# Exploring a nanobody's fit to a bacterial microcompartment protein

The target is a bacterial microcompartment protein that forms a homohexamer.

Target sequence: MKDALGLIETKGLVPAIEAADAMCKAANIALIGYENVGSGLVTVMVRGDVGAVNAAVESGIEAAGRIGCVVSSRVIARPHNDIEKIAAKHKT

Starting nanobody (VHH): QVQLQESGGGLVQAGGSLRLSCAVSGIDDTFSYGYWYRQAPGKQRELVAIILLGGTSDYADSAKGRFTISRDNTKNTVYLQMDNLKPEDTAVYYCNAEYKGADYWGQGTQVTVSS

This is the structural model for those sequences.
């Protein structure tokens, strides 16, 4: 019943699609979608259990990074969970 | 300078409704992400809802079906429509907006739901 939101922000759509694919394959998460968030950036948003979201985001960053630029990432956990560790520092 | 101002909080009886607003000023275009968080006394702040530039949104399970996040990009404003309020919704509600890679926070607005 833990609930977390994962976001990966990339330069352009192609790395975002790659991130989304990798995230869905890496863990049992729900892809909410991806859309342009301004300045040529695309954000992929997923939801699931905090452990699954962490694993998905990690995999998505690796996959997207192979073919493009990951600008940032974020995992937002619910308050009942352990202390969230924002591992968004990847590249800016 | 970028500033966020929440409004619309207050005291309401259970089952009632409130609409929170968050006006983002000091920007030339519009913000990338809009968020509503809340923090009840003694609890950690929790994400209630998020909305992306194009309208894609998501909600905490506790809010789903009762709350609606929306945005007006011409007014640079994020809204949270809260229906069927419950005493457990009592908290300070905070707006957050991401603009050009930086997060900005409002000061918070108190929502109190009495039974």
């Amino acid at each position: 019943m833990k609930d977390a939101l994962g976001l990966i922000e990339t330069k352009g759509l192609v790395p975002a699609i790659e991130a989304a694919d990798a995230m869905c394959k890496a863990a049992n998460i729900a892809l909410i979608g991806y859309e342009n968030v301004g300045s040529g950036l695309v954000t992929v948003m997923v939801r699931g259990d905090v452990g699954a979201v962490n694993a998905a985001v990690e995999s998505g960053i690796e996959a997207a990074g192979r073919i493009g630029c990951v600008v940032s990432s974020r995992v937002i956990a619910r308050p009942h969970n352990d202390i969230e560790k924002i591992a968004a520092k990847h590249k800016t | 300078q970028v500033q966020l101002q929440e409004s619309g909080g207050g005291l309401v009886q259970a089952g009632g409704s409130l609409r929170l607003s968050c006006a983002v000023s000091g920007i030339d275009d519009t913000f990338s992400y809009g968020y509503w968080y809340r923090q009840a006394p003694g609890k950690q702040r929790e994400l209630v809802a998020i909305i992306l530039l194009g309208g894609t949104s998501d909600y905490a399970d506790s809010a789903k079906g009762r709350f609606t996040i929306s945005r007006d990009n011409t007014k640079n404003t994020v809204y949270l429509q809260m229906d069927n309020l419950k005493p457990e919704d009592t908290a300070v509600y905070y707006c957050n907006a991401e603009y050009k890679g930086a997060d900005y926070w409002g000061q918070g607005t108190q929502v109190t739901v009495s039974s």

The site lies mostly along the target's β-strands. These present hydrophobic side chains (Leu5, Leu7, Leu41, Met45, Val71, Ile76) among small polar ones (Thr43, Ser72, Ser73), acids (Glu9, Glu35) and bases (Arg47, Arg74). Loops add Met1, Val37, Pro79 and Thr92.

All structures and effects described here are computed predictions, judged at the binding interface, rather than measurements. Each mutant is built on and compared with the best design so far, called the reference. Mutations are always in the nanobody, whose binding loops are CDR1, CDR2 and CDR3. Numbering is sequential along each chain and follows no antibody scheme.

## 1. Ser57→Ala/Asp58→Asn

These CDR2 mutations remove a hydroxyl and a negative charge. The starting design cannot be placed reliably on the target, so the old residues have no known partners.

Predicted binding is reduced. The mutant's placement is also uncertain, leaving no contacts to explain the result.

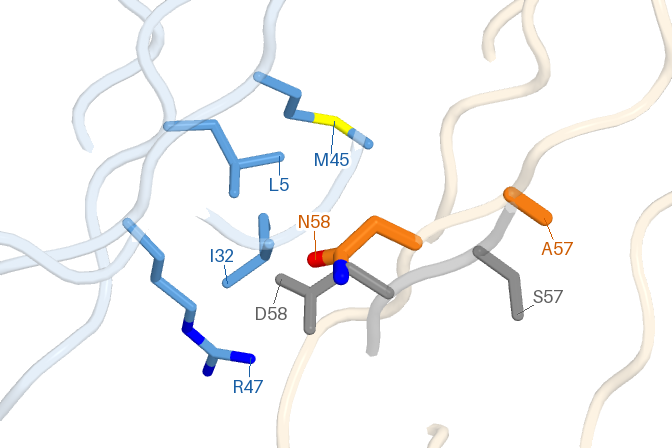
Ser57→Ala/Asp58→Asn with target Leu5, Ile32, Met45 and Arg47; in close-ups, old side chains are gray, new ones orange and target residues blue. Dashes in these pictures mark polar contacts in a single prediction; only those that persist from model to model count as bonds in the text.

## 2. Leu52→Phe/Gly54→Val

Both mutations add hydrophobic bulk to CDR2, at positions with no established contacts.

The predicted effect is negative. No dependable binding geometry emerges, so the cause remains open.

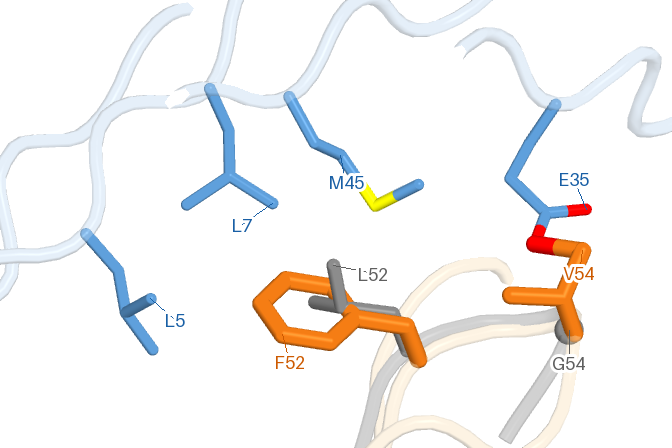
Leu52→Phe/Gly54→Val with target Leu5, Leu7, Glu35 and Met45, the old binder overlaid on the new pose.

## 3. Thr56→Lys/Glu98→Asp

CDR2 gains a positive charge and an acid in CDR3 becomes shorter. What the old residues touch is unknown.

This pair reduces predicted binding, and the modelled complex is too uncertain to say why.

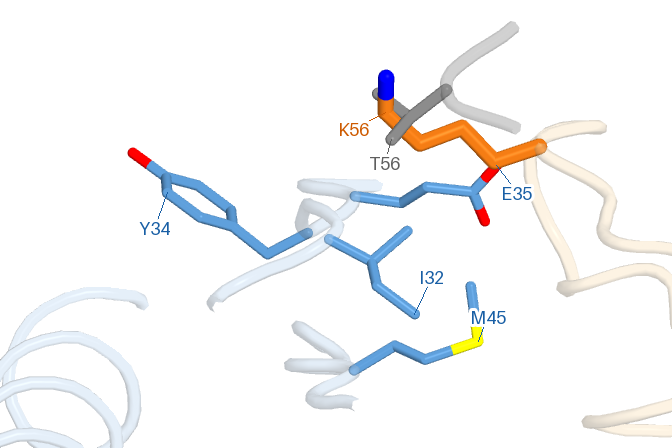
Thr56→Lys with target Ile32, Tyr34, Glu35 and Met45.

## 4. Tyr33→Arg/Ile50→Val/Asp58→Gln

An aromatic ring in CDR1 gives way to a positive charge, while CDR2 loses a little bulk and an acid. None of the old residues has assignable contacts.

The predicted effect is negative, again without a trustworthy pose to interpret. The starting design remains the reference.

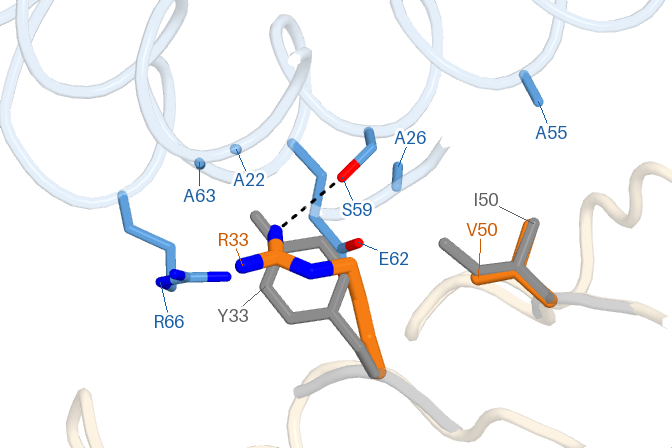
Tyr33→Arg/Ile50→Val with target Ala22, Ala26, Glu62 and Arg66, the old binder overlaid on the new pose.

## 5. Tyr33→Phe/Glu98→Asp/Lys100→Arg

These conservative mutations remove a hydroxyl in CDR1, and shorten an acid and exchange a base in CDR3. The old residues have no defined partners.

Predicted binding is improved, and this mutant becomes the reference.

The nanobody now takes up a well-defined position. Its Phe33 rests against target Leu7, Glu9, Thr43, Ser72 and Arg74. Its Asp98 forms a salt bridge with target Arg74, while its Arg100 only brushes Val71 and Ser72. A plain ring may suit this partly hydrophobic patch because it has no hydroxyl to bury, but the mutations arrive together and share the credit. Asp98 also appears in mutant 3, so it does not guarantee a gain.

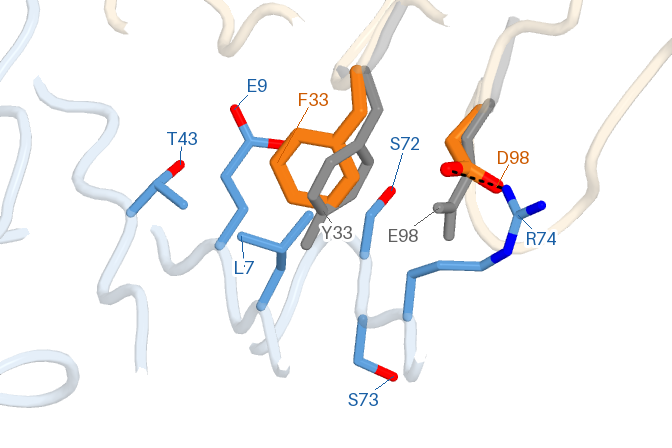
Tyr33→Phe/Glu98→Asp with target Leu7, Glu9, Thr43, Ser72 and Arg74, the old binder overlaid on the new pose.

## 6. Asp28→Ser/Leu53→Arg

Asp28 in CDR1 makes no lasting contact. Leu53 in CDR2 lies against target Val37 and Leu41, and its backbone hydrogen-bonds to Glu35.

The predicted effect is strongly positive, and both mutations join the reference.

Arg53 keeps the contacts with target Val37 and Leu41 and forms a salt bridge with Glu9. Arginine can do both jobs because it has a hydrocarbon stem and a charged tip. That is the likeliest source of the gain, although Ser28, still out of steady contact, could contribute indirectly.

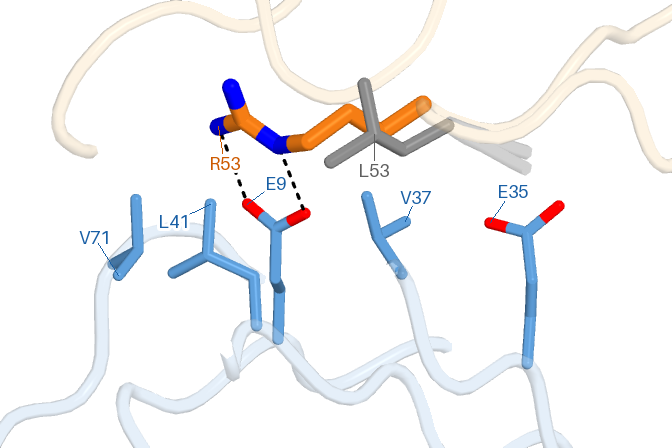
Leu53→Arg with target Glu9, Glu35, Val37 and Leu41.

## 7. Arg53→Leu/Arg100→Lys

Both positions return to their starting residues. Arg53 pairs with target Glu9 and covers Val37 and Leu41, whereas Arg100 merely grazes target Val71 and Ser72.

Predicted binding is sharply reduced.

Leu53 keeps the hydrophobic contacts and recovers its backbone bond to target Glu35, and nanobody Ile50 settles against target Leu7, but the Glu9 salt bridge is gone. Since Lys100 is as peripheral as the arginine it replaces, the missing charge pair is the more plausible cause.

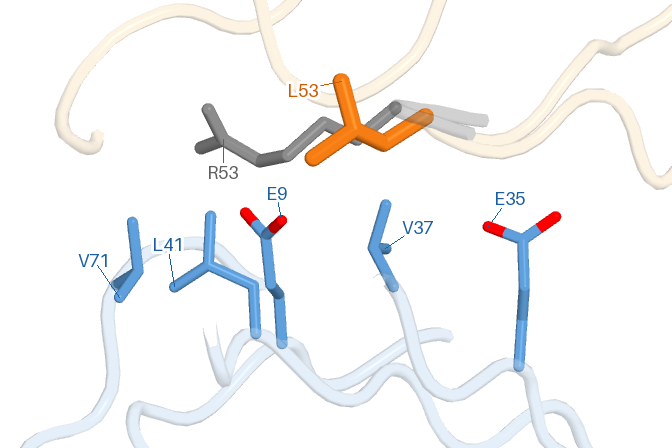
Arg53→Leu with target Glu9, Glu35, Val37 and Leu41.

## 8. Arg53→Leu/Thr56→Ile

Here Arg53, the partner of target Glu9, changes along with CDR2's Thr56, which lies against target Glu35 and hydrogen-bonds to it through both backbone and side chain.

The result is a large negative predicted effect.

Leu53 again gives up the salt bridge, and Ile56 stays on target Glu35 but has no hydroxyl to offer it. The pose shifts, breaking the hydrogen bonds from nanobody Ser32 to target Ser72 and from nanobody Gly101 to target Val71. Nanobody Lys64 also approaches the like-charged target Arg47. Any of these changes may add to the cost.

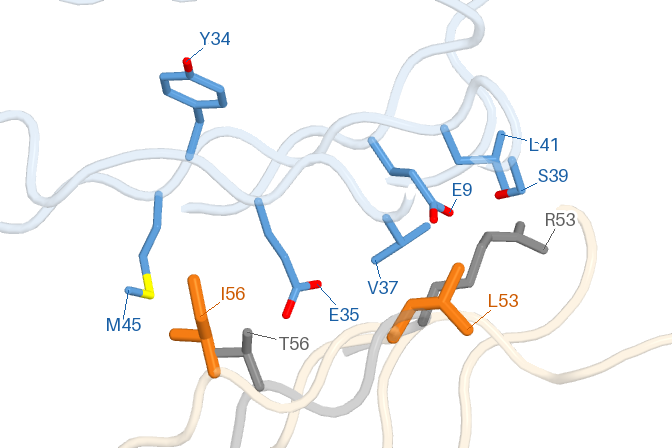
Arg53→Leu/Thr56→Ile with target Glu9, Glu35, Val37 and Leu41.

## 9. Leu52→Ile/Arg53→Val

Leu52 in CDR2 nestles among target Leu7, Glu35, Thr43 and Met45. Its neighbor Arg53 reaches target Glu9, Val37 and Leu41.

Predicted binding falls steeply, and the nanobody no longer has a reliable position.

Valine cannot form the salt bridge, and adjacent side chains that branch close to the backbone may fit this loop poorly. There are no dependable contacts to confirm either idea.

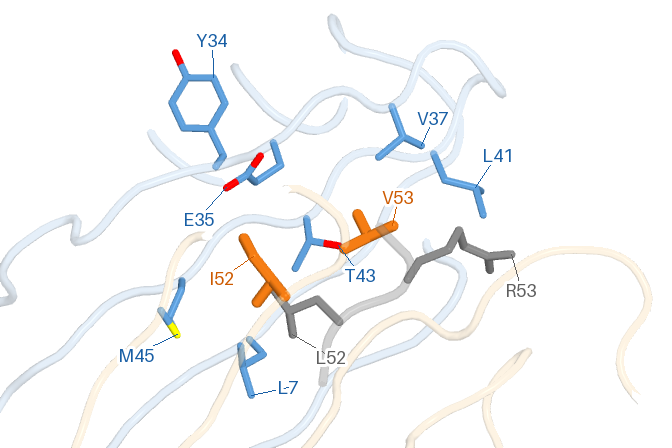
Leu52→Ile/Arg53→Val with target Leu7, Glu35, Val37, Leu41, Thr43 and Met45.

## 10. Tyr35→Trp/Gly54→Asn/Tyr99→Leu

Tyr35 in CDR1 leans on target Arg74 and Ile76. In CDR2, the Gly54 backbone bonds to target Glu35, and in CDR3, Tyr99 skims target Ser72.

The predicted effect is strongly negative.

Trp35 keeps the same neighbors, Leu99 has no steady partner, and Asn54 touches target Val37 and bonds to the backbone of Asn36. Nanobody Ile50 gains contact with target Ile76, and nanobody Asp98 a hydrogen bond to Ser72. However, nanobody positions 54 to 56 lose their backbone bonds to Glu35, and nanobody Asn96 loses its bond to Arg74. These losses probably outweigh the gains, though no single mutation can be blamed.

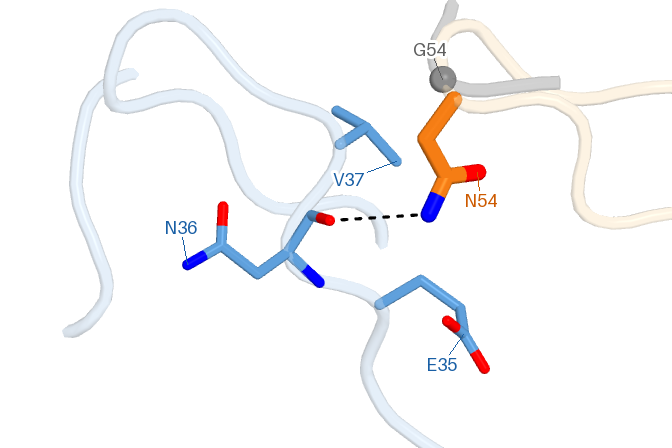
Gly54→Asn with target Glu35, Asn36 and Val37.

## 11. Phe33→Gly/Arg100→Gln

The Phe33 ring covers target Leu7, Glu9, Thr43 and Ser72, while nanobody Arg100 sits at the fringe of the interface.

Predicted binding is greatly reduced, and the pose becomes uncertain.

Glycine removes the whole ring and makes CDR1 more flexible. That seems a likelier explanation than the change at the lightly engaged position 100.

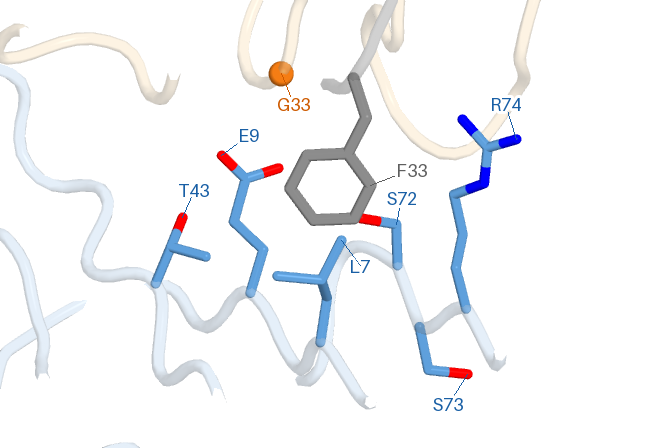
Phe33→Gly with target Leu7, Glu9, Thr43 and Ser72.

## 12. Leu52→Pro/Gly54→Arg

Leu52 occupies the patch around target Leu7 and Met45, and Gly54 offers its backbone to target Glu35.

Together the mutations have a large negative predicted effect, leaving no clear binding geometry.

Proline restricts the backbone, and arginine adds bulk where there was no side chain. Either could distort CDR2.

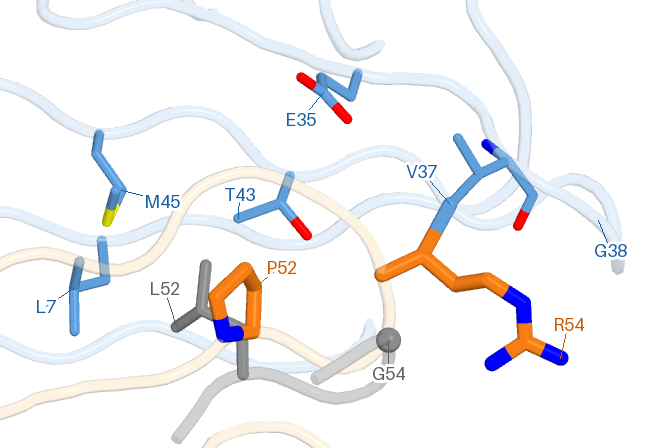
Leu52→Pro/Gly54→Arg with target Leu7, Glu35, Val37, Thr43 and Met45.

## 13. Ile50→Val/Asp98→Ala

Ile50 in CDR2 makes only glancing contact with target Leu5, Leu7 and Ile76. Asp98 in CDR3 sits against target Arg74 in a salt bridge.

Predicted binding drops substantially.

Val50 keeps the same faint contacts, but Ala98 disengages from the target. The lost pairing with target Arg74 is therefore the leading explanation.

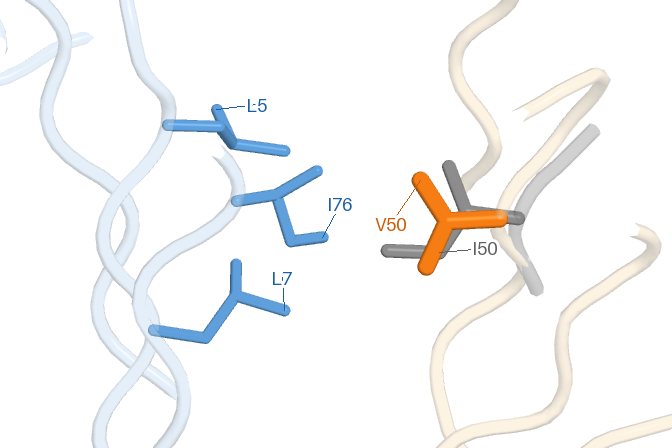
Ile50→Val with target Leu5, Leu7 and Ile76.

## 14. Ile50→Val/Leu52→Gln/Gly101→Asp

Ile50 is lightly engaged, and Leu52 is seated against target Leu7, Glu35, Thr43 and Met45. Gly101 in CDR3 shares a backbone-to-backbone hydrogen bond with target Val71.

The predicted effect is heavily negative, and the mutant cannot be placed with confidence.

Glutamine would bring a polar amide to a largely hydrophobic patch, while aspartate might disturb the backbone pairing. Their contributions cannot be separated from each other or from that of Val50.

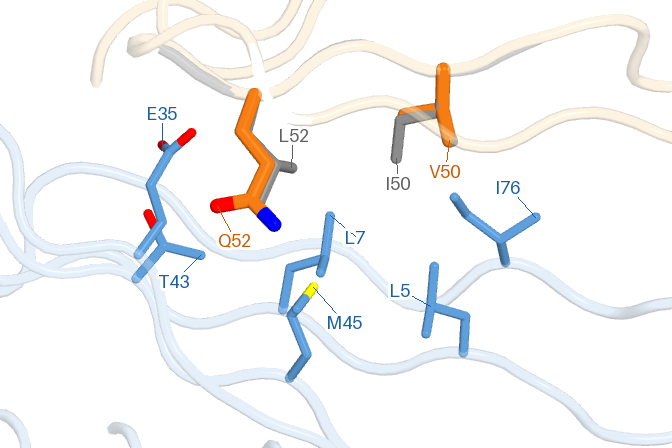
Ile50→Val/Leu52→Gln with target Leu5, Leu7, Met45 and Ile76, the mutant overlaid on the reference pose.

## 15. Leu52→Asn/Gly55→Leu

Leu52, beside target Leu7 and Met45, becomes polar. Gly55, whose backbone bonds to target Glu35, acquires a bulky side chain.

Predicted binding is much reduced, with no reliable pose.

Asparagine probably replaces leucine's packing poorly, and the CDR2 turn may need glycine's freedom at position 55. Both remain inferences, since the mutations come as a pair.

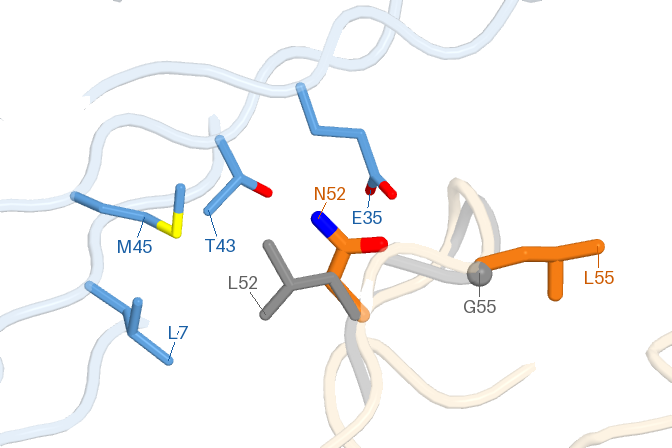
Leu52→Asn/Gly55→Leu with target Leu7, Glu35, Thr43 and Met45, the mutant overlaid on the reference pose.

## 16. Phe31→Ile/Asp103→Glu

Phe31 in CDR1 has no consistent target contact. Asp103 in CDR3 touches target Arg74 without forming a salt bridge.

The predicted effect is positive, making this mutant the reference.

Glu103 forms a salt bridge with target Arg74 and a backbone hydrogen bond to Thr92, although nanobody Thr56 loses its packing against Glu35. Glutamate's extra methylene plausibly brings the charge within reach. Ile31 remains disengaged, but an indirect contribution cannot be excluded.

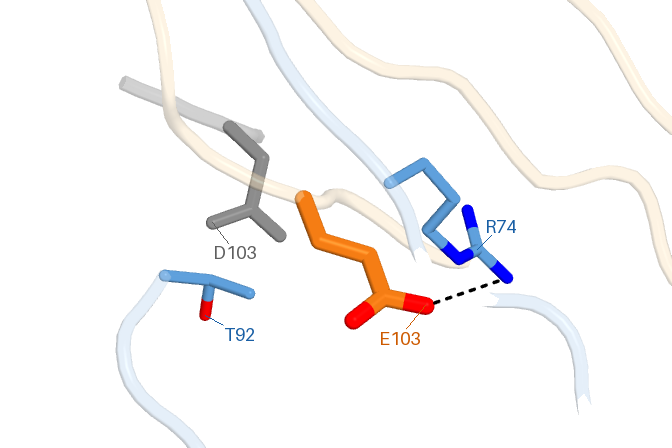
Asp103→Glu with target Arg74 and Thr92.

## 17. Gly54→Ser/Glu103→Gln

Gly54 bonds through its backbone to target Glu35, and Glu103 engages target Arg74 and Thr92.

Predicted binding is reduced by a wide margin.

Gln103 still touches target Arg74 but loses the salt bridge and the bond to Thr92. Ser54 makes its own hydrogen bond to target Glu35, yet the backbone bonds from nanobody positions 54 to 56 disappear, as they do with Asn54. Packing against target Glu9 also passes from nanobody Phe33 to Arg53. Both the missing charge and the disturbed turn probably matter.

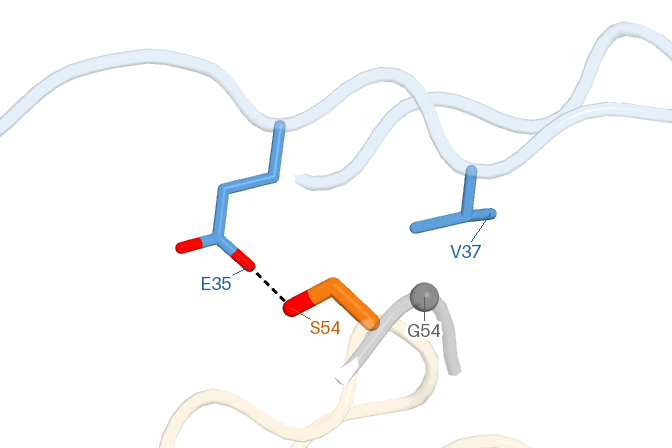
Gly54→Ser with target Glu35 and Val37.

## What this target wants from a binder

The best design overall is mutant 16, whose predicted binding is greatly improved over the start and whose interface is confidently modelled. It carries Asp28→Ser/Phe31→Ile/Tyr33→Phe/Leu53→Arg/Glu98→Asp/Lys100→Arg/Asp103→Glu.

Final sequence: QVQLQESGGGLVQAGGSLRLSCAVSGISDTISFGYWYRQAPGKQRELVAIILRGGTSDYADSAKGRFTISRDNTKNTVYLQMDNLKPEDTAVYYCNADYRGAEYWGQGTQVTVSS

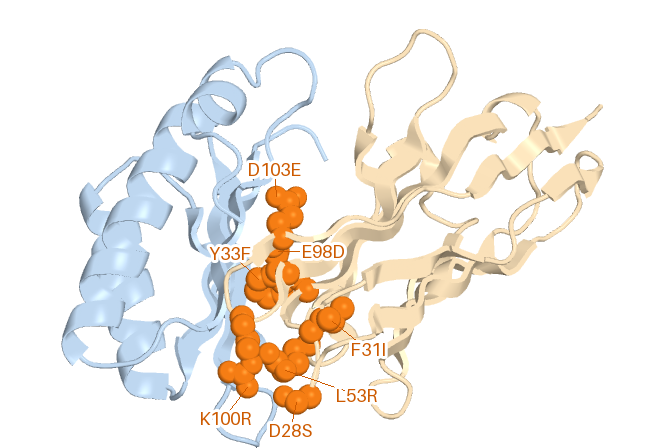
The final complex, with the target pale blue, the nanobody pale orange and side chains that differ from the start as orange spheres.

The predictions favor hydrophobic packing surrounded by matched charges, though each preference is inferred from mutations made in combination. Nanobody Phe33 and Leu52 supply an aromatic ring and an aliphatic side chain over target Leu7 and Thr43. Position 53 favors arginine, which can lie across target Val37 and Leu41 while pairing with Glu9.

Target Arg74 is best met by acids of suitable reach, nanobody Asp98 and Glu103, supported by hydrogen bonds from nanobody Tyr35, Tyr37 and Asn96. Target Glu35 is held by the backbone of nanobody Gly54, Gly55 and Thr56, along with the threonine hydroxyl. Nanobody Gly101 pairs with the backbone of target Val71, nanobody Ser32 bonds to target Glu9 and Ser72, and nanobody Asp58 forms a salt bridge with target Arg47.

The predictions argue against removing the charges at nanobody positions 53, 98 and 103, stripping the ring from 33, or putting polar residues or proline at 52. They also favor keeping glycine at 54, 55 and 101, where a new side chain may cost more in backbone hydrogen bonds than it adds in contacts.